Researcher: The target is a tetratricopeptide repeat protein, possibly one domain of it: MRYERAHGGTEEYYSHGTPAERWERAQLFFGAREYTAAARVLAGLVEETPEQTGPRLLLARAYYHSAQLRRAETELRIIVERDPVEHYARLMLGRTLERQGRHTEAGPHLRIASALTGDFPQD

The starting nanobody, numbered sequentially along its chain, is: EVQLVESGGGLVQPGRSLTLSCAASGFTFSDYFMGWYRQAPGKQRELVAAIGNGITLYADSVKGRFTISRDNAKNSIYLQMNSLRPEDTALYYCAAIGGYYNDDTYWGQGTQVTVSS

Computed backbone of the complex, before any changes:
Amino acid sequence: MRYERAHGGTEEYYSHGTPAERWERAQLFFGAREYTAAARVLAGLVEETPEQTGPRLLLARAYYHSAQLRRAETELRIIVERDPVEHYARLMLGRTLERQGRHTEAGPHLRIASALTGDFPQD
Amino acid sequence: EVQLVESGGGLVQPGRSLTLSCAASGFTFSDYFMGWYRQAPGKQRELVAAIGNGITLYADSVKGRFTISRDNAKNSIYLQMNSLRPEDTALYYCAAIGGYYNDDTYWGQGTQVTVSS
């Protein structure tokens, strides 16, 4: 099946296709650094299947890279609440808080992420 | 070592066609999304077309004129460019695009396409 991106359109354009097709489309948008487009597709997927961590994590990363930091934080906190040892979500939460200037709040998350992987956070 | 080698660029008149090819090596080709980007002088590099396992994307400016395809057996992607316009003039890059598990993007050196009277 072949898709063409219509334009920066309505939610209907970003919700077209089966969940599997939309998941692949979101990954393709994300990899192409079209983060706002990826986020629009992923938001619909997360709403339809809220228990799935994969789409939610990619959504948070798309929000992070498109500077939608409060939205990224919201999704990351949901992941971390469900799986406190999910080190990548923990790291991203810390980085998201840092970009918002909330360094005191970010510190514990970054230290936990570092402990889970054996690495120290950058800068 | 990852290598992406583009070919098929050239000078063509408006309305004509070109096919770009990209041969890839040094990674598991079928695991990556692939794409064509272009950069005109003084502009940012922009996505032209991308291809995953069952999905293609196209920039609005090329829809209906360009077709991306991939051949996993040959570790290659292609861009068929029809009805070329002067505004398609750019350096065209092949890219291996990471997915959910891998954010890395690998780039070729580019092949020049010039559309001029």

Modeller: Nothing here is measured; every structure and outcome is a computed prediction.

Researcher: The first step puts I51W and Y58W into the binder's CDR2. Is this variant worse at binding the target than the starting design?

Modeller: Yes, it is predicted to be worse. Both mutations add bulk, but neither design has a reliable placement on the target, so contacts cannot explain the result. The starting design remains the running best.

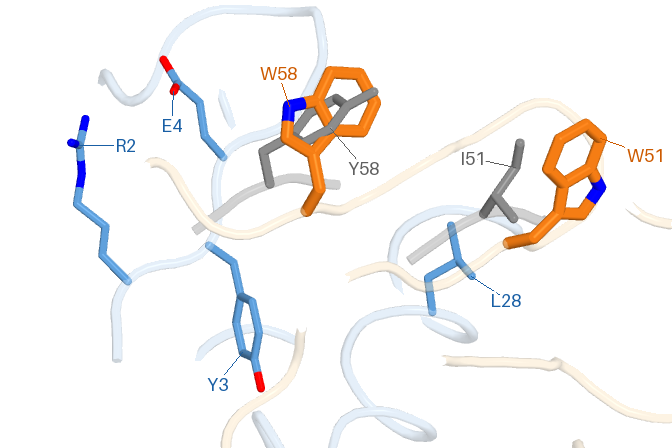
Binder mutations I51W and Y58W with target R2, Y3, E4 and L28, showing old side chains in gray, new ones in orange and target residues in blue. Each close-up shows one of several predicted models, with close polar atoms joined by dashes; the description keeps to bonds found in a majority of the models.

Researcher: Does the variant with G98I and T105Y, both in CDR3, show enhanced affinity over the running best?

Modeller: No, predicted affinity is diminished. A flexible glycine becomes branched and a small polar residue becomes aromatic. How the loop meets the target is uncertain, and both are dropped.

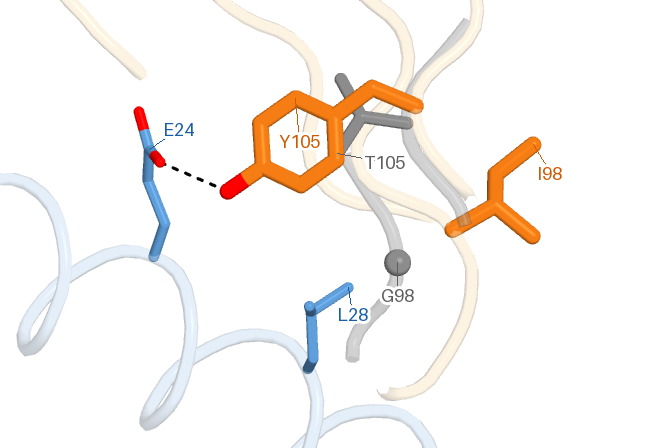
G98I and T105Y with target E24 and L28, the old binder laid onto the new pose.

Researcher: Gain, loss or no change from A50Y in CDR2?

Modeller: A predicted loss. A methyl group gives way to a large phenolic side chain, with no dependable pose to show why that hurts. Alanine stays.

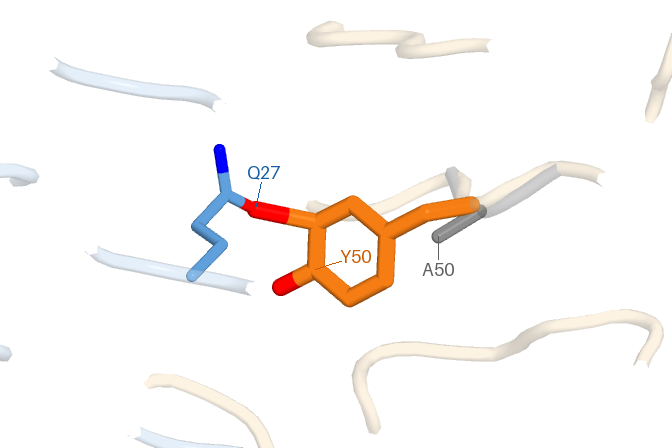
A50Y with target Q27, the old binder superimposed on the new pose.

Researcher: Is the variant with G52R in CDR2 and T105H in CDR3 worse at binding than the running best?

Modeller: Yes, it is modelled as worse. The pair adds a positive charge and an imidazole ring, but the binding mode stays unresolved and neither is kept.

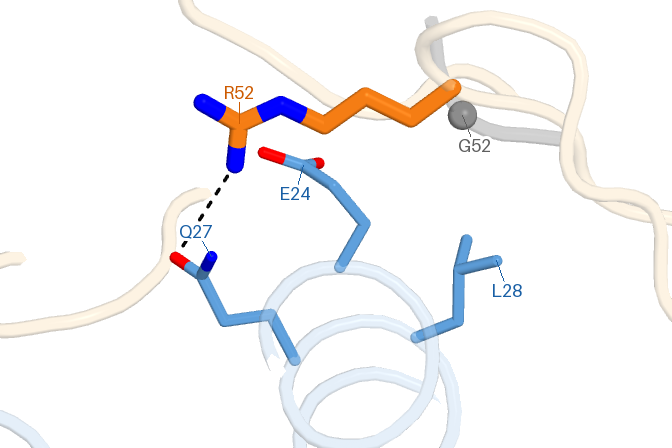
G52R with target E24, Q27 and L28.

Researcher: Does combining F33K in CDR1 with L57F in CDR2 enhance affinity?

Modeller: No, computed affinity is diminished. One loop trades an aromatic ring for a charge while the other acquires a ring. Without a trustworthy pose, the cause remains open.

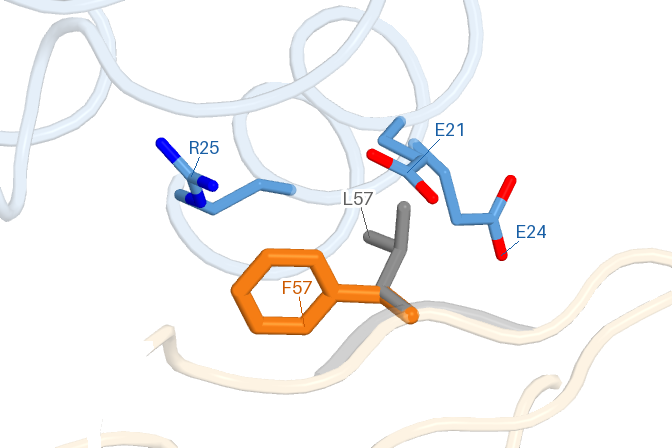
Binder L57F with target E21, E24 and R25, the old binder laid onto the new pose.

Researcher: Gain, loss or no change from F33N in CDR1 with I55G in CDR2?

Modeller: A loss, by prediction. Both remove hydrophobic side chains, though the placement is too uncertain to say whether those touch the target.

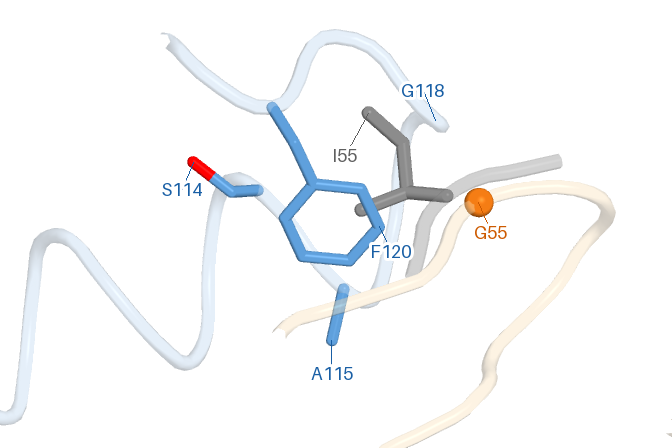
I55G with target S114, A115, G118 and F120, the old binder superimposed on the new pose.

Researcher: Is the variant with G52N in CDR2 and Y100W in CDR3 worse at binding?

Modeller: Yes, it is expected to be worse. It adds an amide and enlarges an aromatic side chain, with no reliable contacts to interpret. The running best is still the starting design.

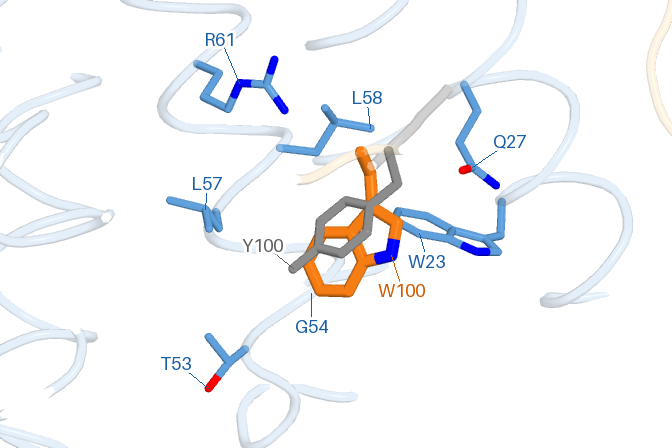
Y100W with target W23, Q27, T53, G54, L57, L58 and R61.

Researcher: Does G54R, in the binder's CDR2, enhance affinity over the running best?

Modeller: Yes, predicted affinity is greatly enhanced, and this becomes the running best. The binder now has a credible pose. Its R54 lies against target A20, E21 and E24, and its backbone hydrogen-bonds to that E24. A long, positive side chain plausibly suits this acidic stretch of helix, offering surface and charge that glycine lacks.

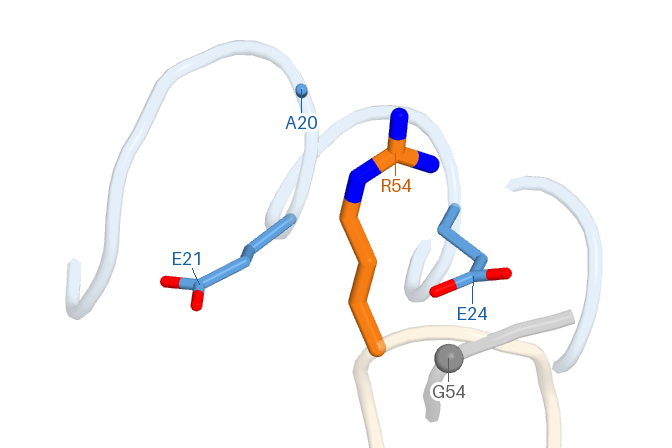
Binder G54R with target A20, E21 and E24.

Researcher: Gain, loss or no change from F33N in CDR1, together with Y100W and N102S in CDR3?

Modeller: A large predicted gain, and all three are carried forward. Binder F33 rests against target E24, Q27 and L28; the asparagine keeps the L28 contact and hydrogen-bonds to Q27. Binder Y100 contacts target W23, Q27, G54 and L58; tryptophan gives up Q27 but reaches target T53 and L57, keeping a backbone hydrogen bond to target R61. Its broader ring probably covers this largely nonpolar patch better. Binder S102 grazes target R61 and Y88, where asparagine has no stable contact.

The pose also shifts. Binder Y37 hydrogen-bonds to the backbone of target G31, and binder L47 gains a backbone hydrogen bond to target Y3 and contact with A32, while binder I97 leaves target L28 and G31. No single mutation can take the credit. F33N and Y100W each appear in an earlier losing pair, so context seems to matter.

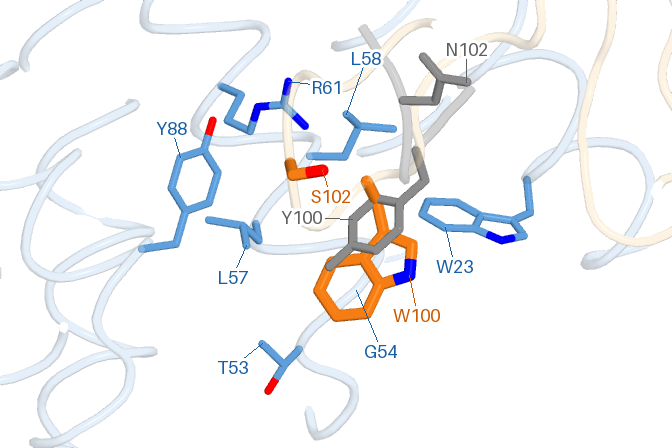
Y100W and N102S with target W23, T53, G54, L57, L58, R61 and Y88.

Researcher: Is the I55V variant, in CDR2, worse at binding than the running best?

Modeller: No, it is predicted to be about equivalent. Either residue sits against target E21, E24, R25 and L28, with a backbone hydrogen bond to E24. The extra carbon seems dispensable, though the running best keeps isoleucine.

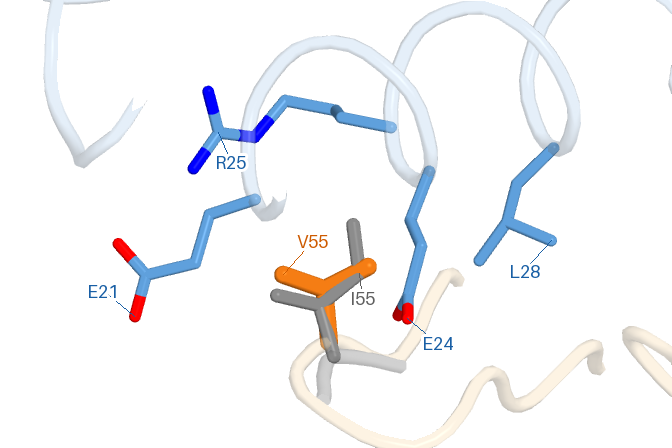
I55V with target E21, E24, R25 and L28.

Researcher: Does I51V in CDR2 with Y101F in CDR3 enhance affinity?

Modeller: No, modelled affinity is diminished. Binder residue 51 only brushes target L28 either way. Binder Y101 hydrogen-bonds to target H87 and leans on H87 and Y88, whereas phenylalanine merely skims target R61 and Y88. Binder W100 also loses target T53. The missing hydroxyl is a plausible cause, but this pair does not isolate it.

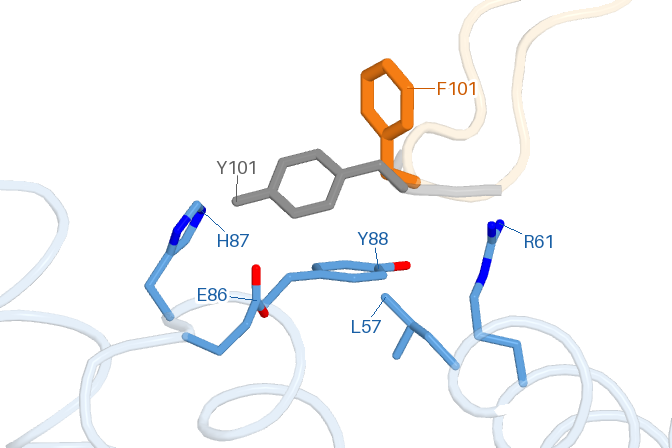
Y101F with target L57, R61, E86, H87 and Y88.

Researcher: Gain, loss or no change from N53K in CDR2?

Modeller: A computed loss. Both residues hydrogen-bond through their backbone to target E24, so the contacts do not explain it. Adding positive charge near an acidic patch is no guarantee of improvement.

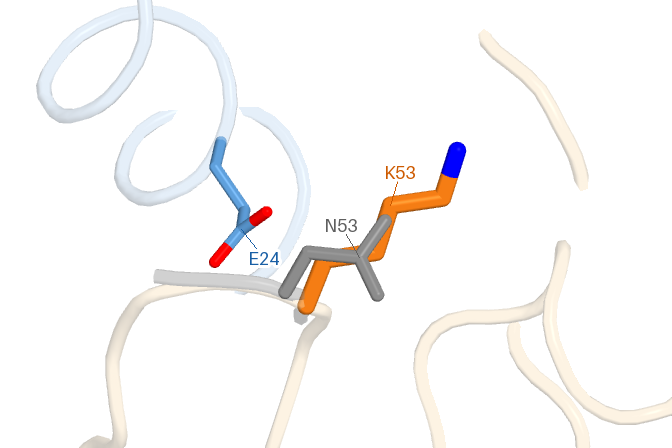
N53K with target E24.

Researcher: Is the N33D variant, in CDR1, worse at binding than the running best?

Modeller: Yes, it is predicted to be far worse. Binder N33 hydrogen-bonds to target Q27 and touches L28, but with aspartate there is no longer a reliable pose. The side chains are similar in shape, which points to chemistry: aspartate lacks the amide's hydrogen-bond donor, and its charge may be unwelcome near target E24 and L28.

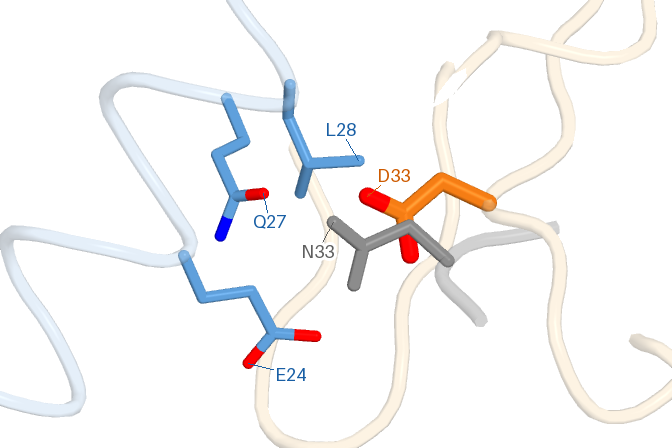
N33D with target E24, Q27 and L28.

Researcher: Does Y58H in CDR2 with Y101H in CDR3 enhance affinity?

Modeller: No, predicted affinity is comparable, and both tyrosines stay. Binder H58 keeps the backbone-to-backbone hydrogen bond with target E4 but loses tyrosine's other contacts there. Binder H101 gives up the hydrogen bond to target H87 and only lightly meets target L57, R61 and Y88. A new salt bridge between binder D103 and target R95 may offset those losses, so the H87 bond does not look indispensable.

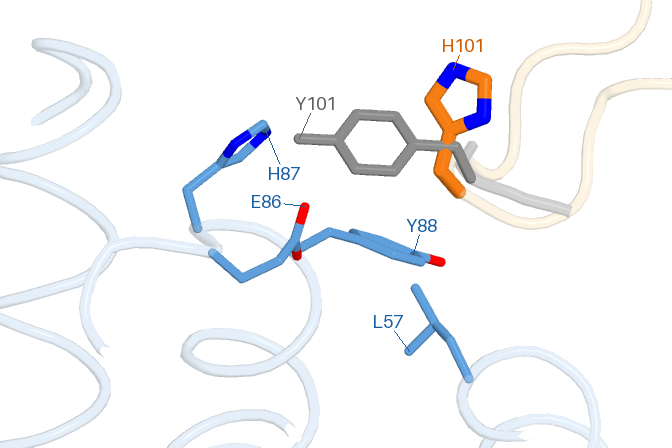
Y101H with target L57, E86, H87 and Y88.

Researcher: Gain, loss or no change from D103Y in CDR3?

Modeller: A large predicted loss. Binder D103 forms a salt bridge with target R61 and a hydrogen bond to target Y88. Tyrosine replaces these with packing against target L57 and Y88. Binder W100 also loses target L57 and L58, and binder Y58 loses a backbone hydrogen bond to target E4. The charge pair probably anchors CDR3, and the new ring may compete with the tryptophan for space.

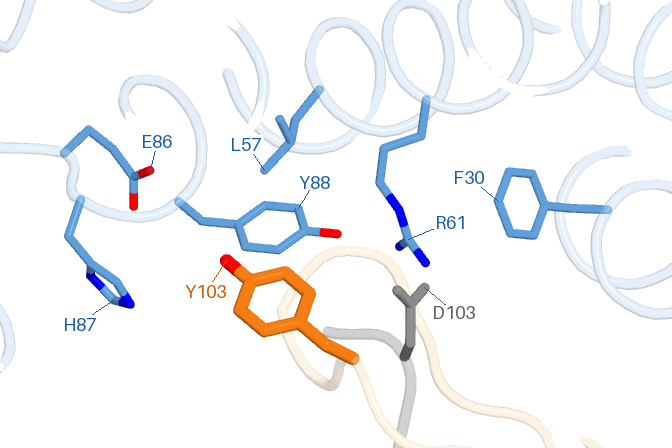
D103Y with target F30, L57, R61, E86, H87 and Y88.

Researcher: Is the variant with N33Y in CDR1 and L57I in CDR2 worse at binding?

Modeller: Yes, it is modelled as far worse. Binder Y33 still hydrogen-bonds to target Q27 and lies against E24, Q27 and L28. Binder I57 retains leucine's contacts with target L28 and F29 but misses Y3. The pose shifts: binder I97 reaches target G31, while binder L47 loses target Y3 and binder R54 loses target A20. Either the larger ring or the altered branching could be responsible.

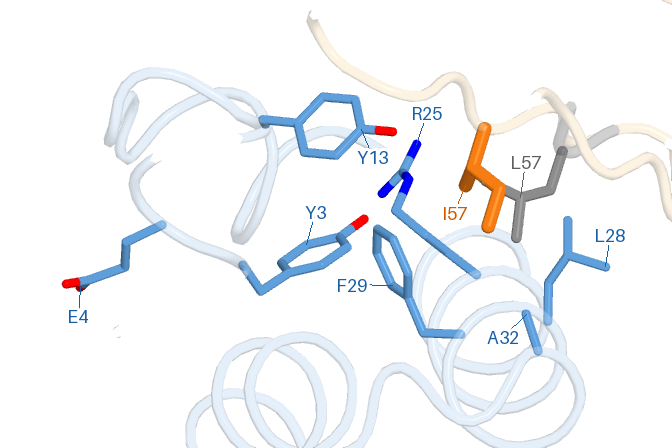
Binder L57I with target Y3, E4, Y13, R25, L28, F29 and A32.

Researcher: Does W100D, in CDR3, enhance affinity over the running best?

Modeller: No, expected affinity is sharply diminished. Aspartate keeps the backbone hydrogen bond to target R61 but none of tryptophan's packing against target W23, T53, G54, L57 and L58. Hydrogen bonds to target Y3 and E4 are lost too, although binder L47 picks up target M1 and binder Y101 picks up target L57. This patch apparently needs broad nonpolar coverage, even with an arginine nearby.

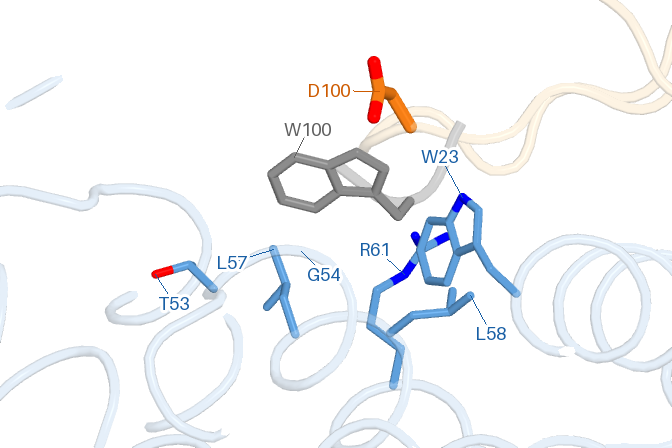
W100D with target W23, T53, G54, L57, L58 and R61.

Researcher: Gain, loss or no change from A59L in CDR2 with G99P in CDR3?

Modeller: A predicted gain, and both join the running best. Binder A59 touches target M1 and Y3, while leucine lies against target R2 and Y3. Binder D60 gains packing and a hydrogen bond to the backbone of target R5, though binder Y58 loses a backbone hydrogen bond to target E4. Binder P99 preserves glycine's backbone hydrogen bond to target R61. Leucine may seat the target's N-terminal loop better and proline may stiffen CDR3, but this step cannot separate them.

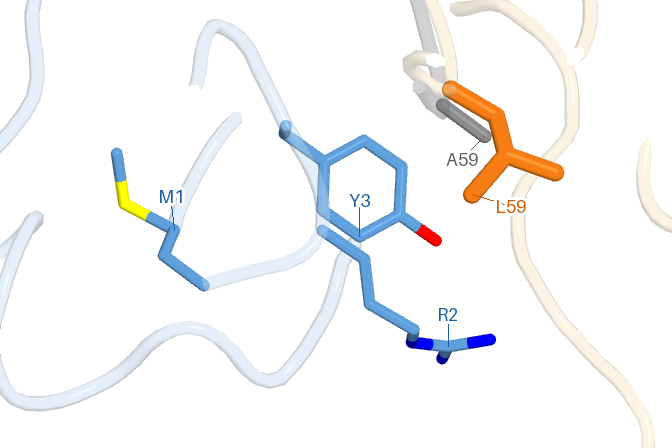
A59L with target M1, R2 and Y3.

Researcher: Is the variant with I55V and L59A, both in CDR2, worse at binding than the running best?

Modeller: Yes, it is predicted to be worse, so neither is kept. Binder V55 preserves isoleucine's contacts. Binder A59 still touches target Y3 but loses R2, and binder P99 loses its hydrogen bond to target R61. Since I55V alone is about neutral in an earlier step, removing the leucine is the likelier cause.

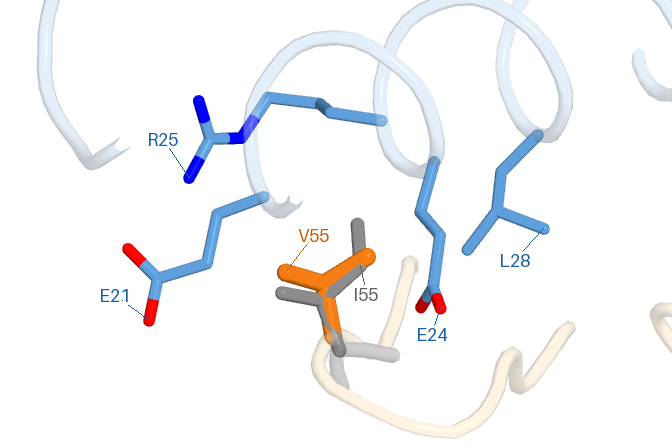
I55V with target E21, E24, R25 and L28.

Researcher: Which design is best overall?

Modeller: The one carrying F33N, G54R, A59L, G99P, Y100W and N102S. It has a confidently modelled interface and is predicted to bind far better than the start. Its sequence is: EVQLVESGGGLVQPGRSLTLSCAASGFTFSDYNMGWYRQAPGKQRELVAAIGNRITLYLDSVKGRFTISRDNAKNSIYLQMNSLRPEDTALYYCAAIGPWYSDDTYWGQGTQVTVSS

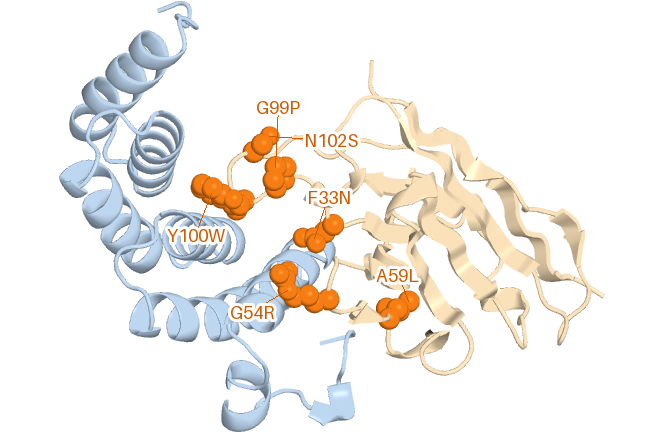
The whole final complex, with the target pale blue, the binder pale orange and side chains that differ from the start as orange spheres.

Researcher: What does this target want from a binder?

Modeller: Along the target helix bearing E24, Q27 and L28, the predictions favor arginine at binder position 54, which forms a salt bridge with target E24 in the final design. They also favor a neutral amide at binder 33 and accept isoleucine or valine at 55. In CDR3, they favor a broad aromatic at 100 over target W23, L57 and L58, and aspartate at 103 facing target R61 and Y88. Binder P99 and S102 bond to target R61 through their backbones, although neither mutation is assessed alone.

At the target's N-terminal loop, the favored design has leucines at binder 57 and 59 against target Y3. The framework contributes too: binder L47 holds target Y3, and binder E46 and D60 form salt bridges with target R2 and R5, respectively.

The predictions argue against aspartate at binder 33 or 100, tyrosine at 103 and lysine at 53. Tyrosine at 33, isoleucine at 57, alanine at 59 and phenylalanine at 101 are also suspect, though that evidence comes only from paired mutations.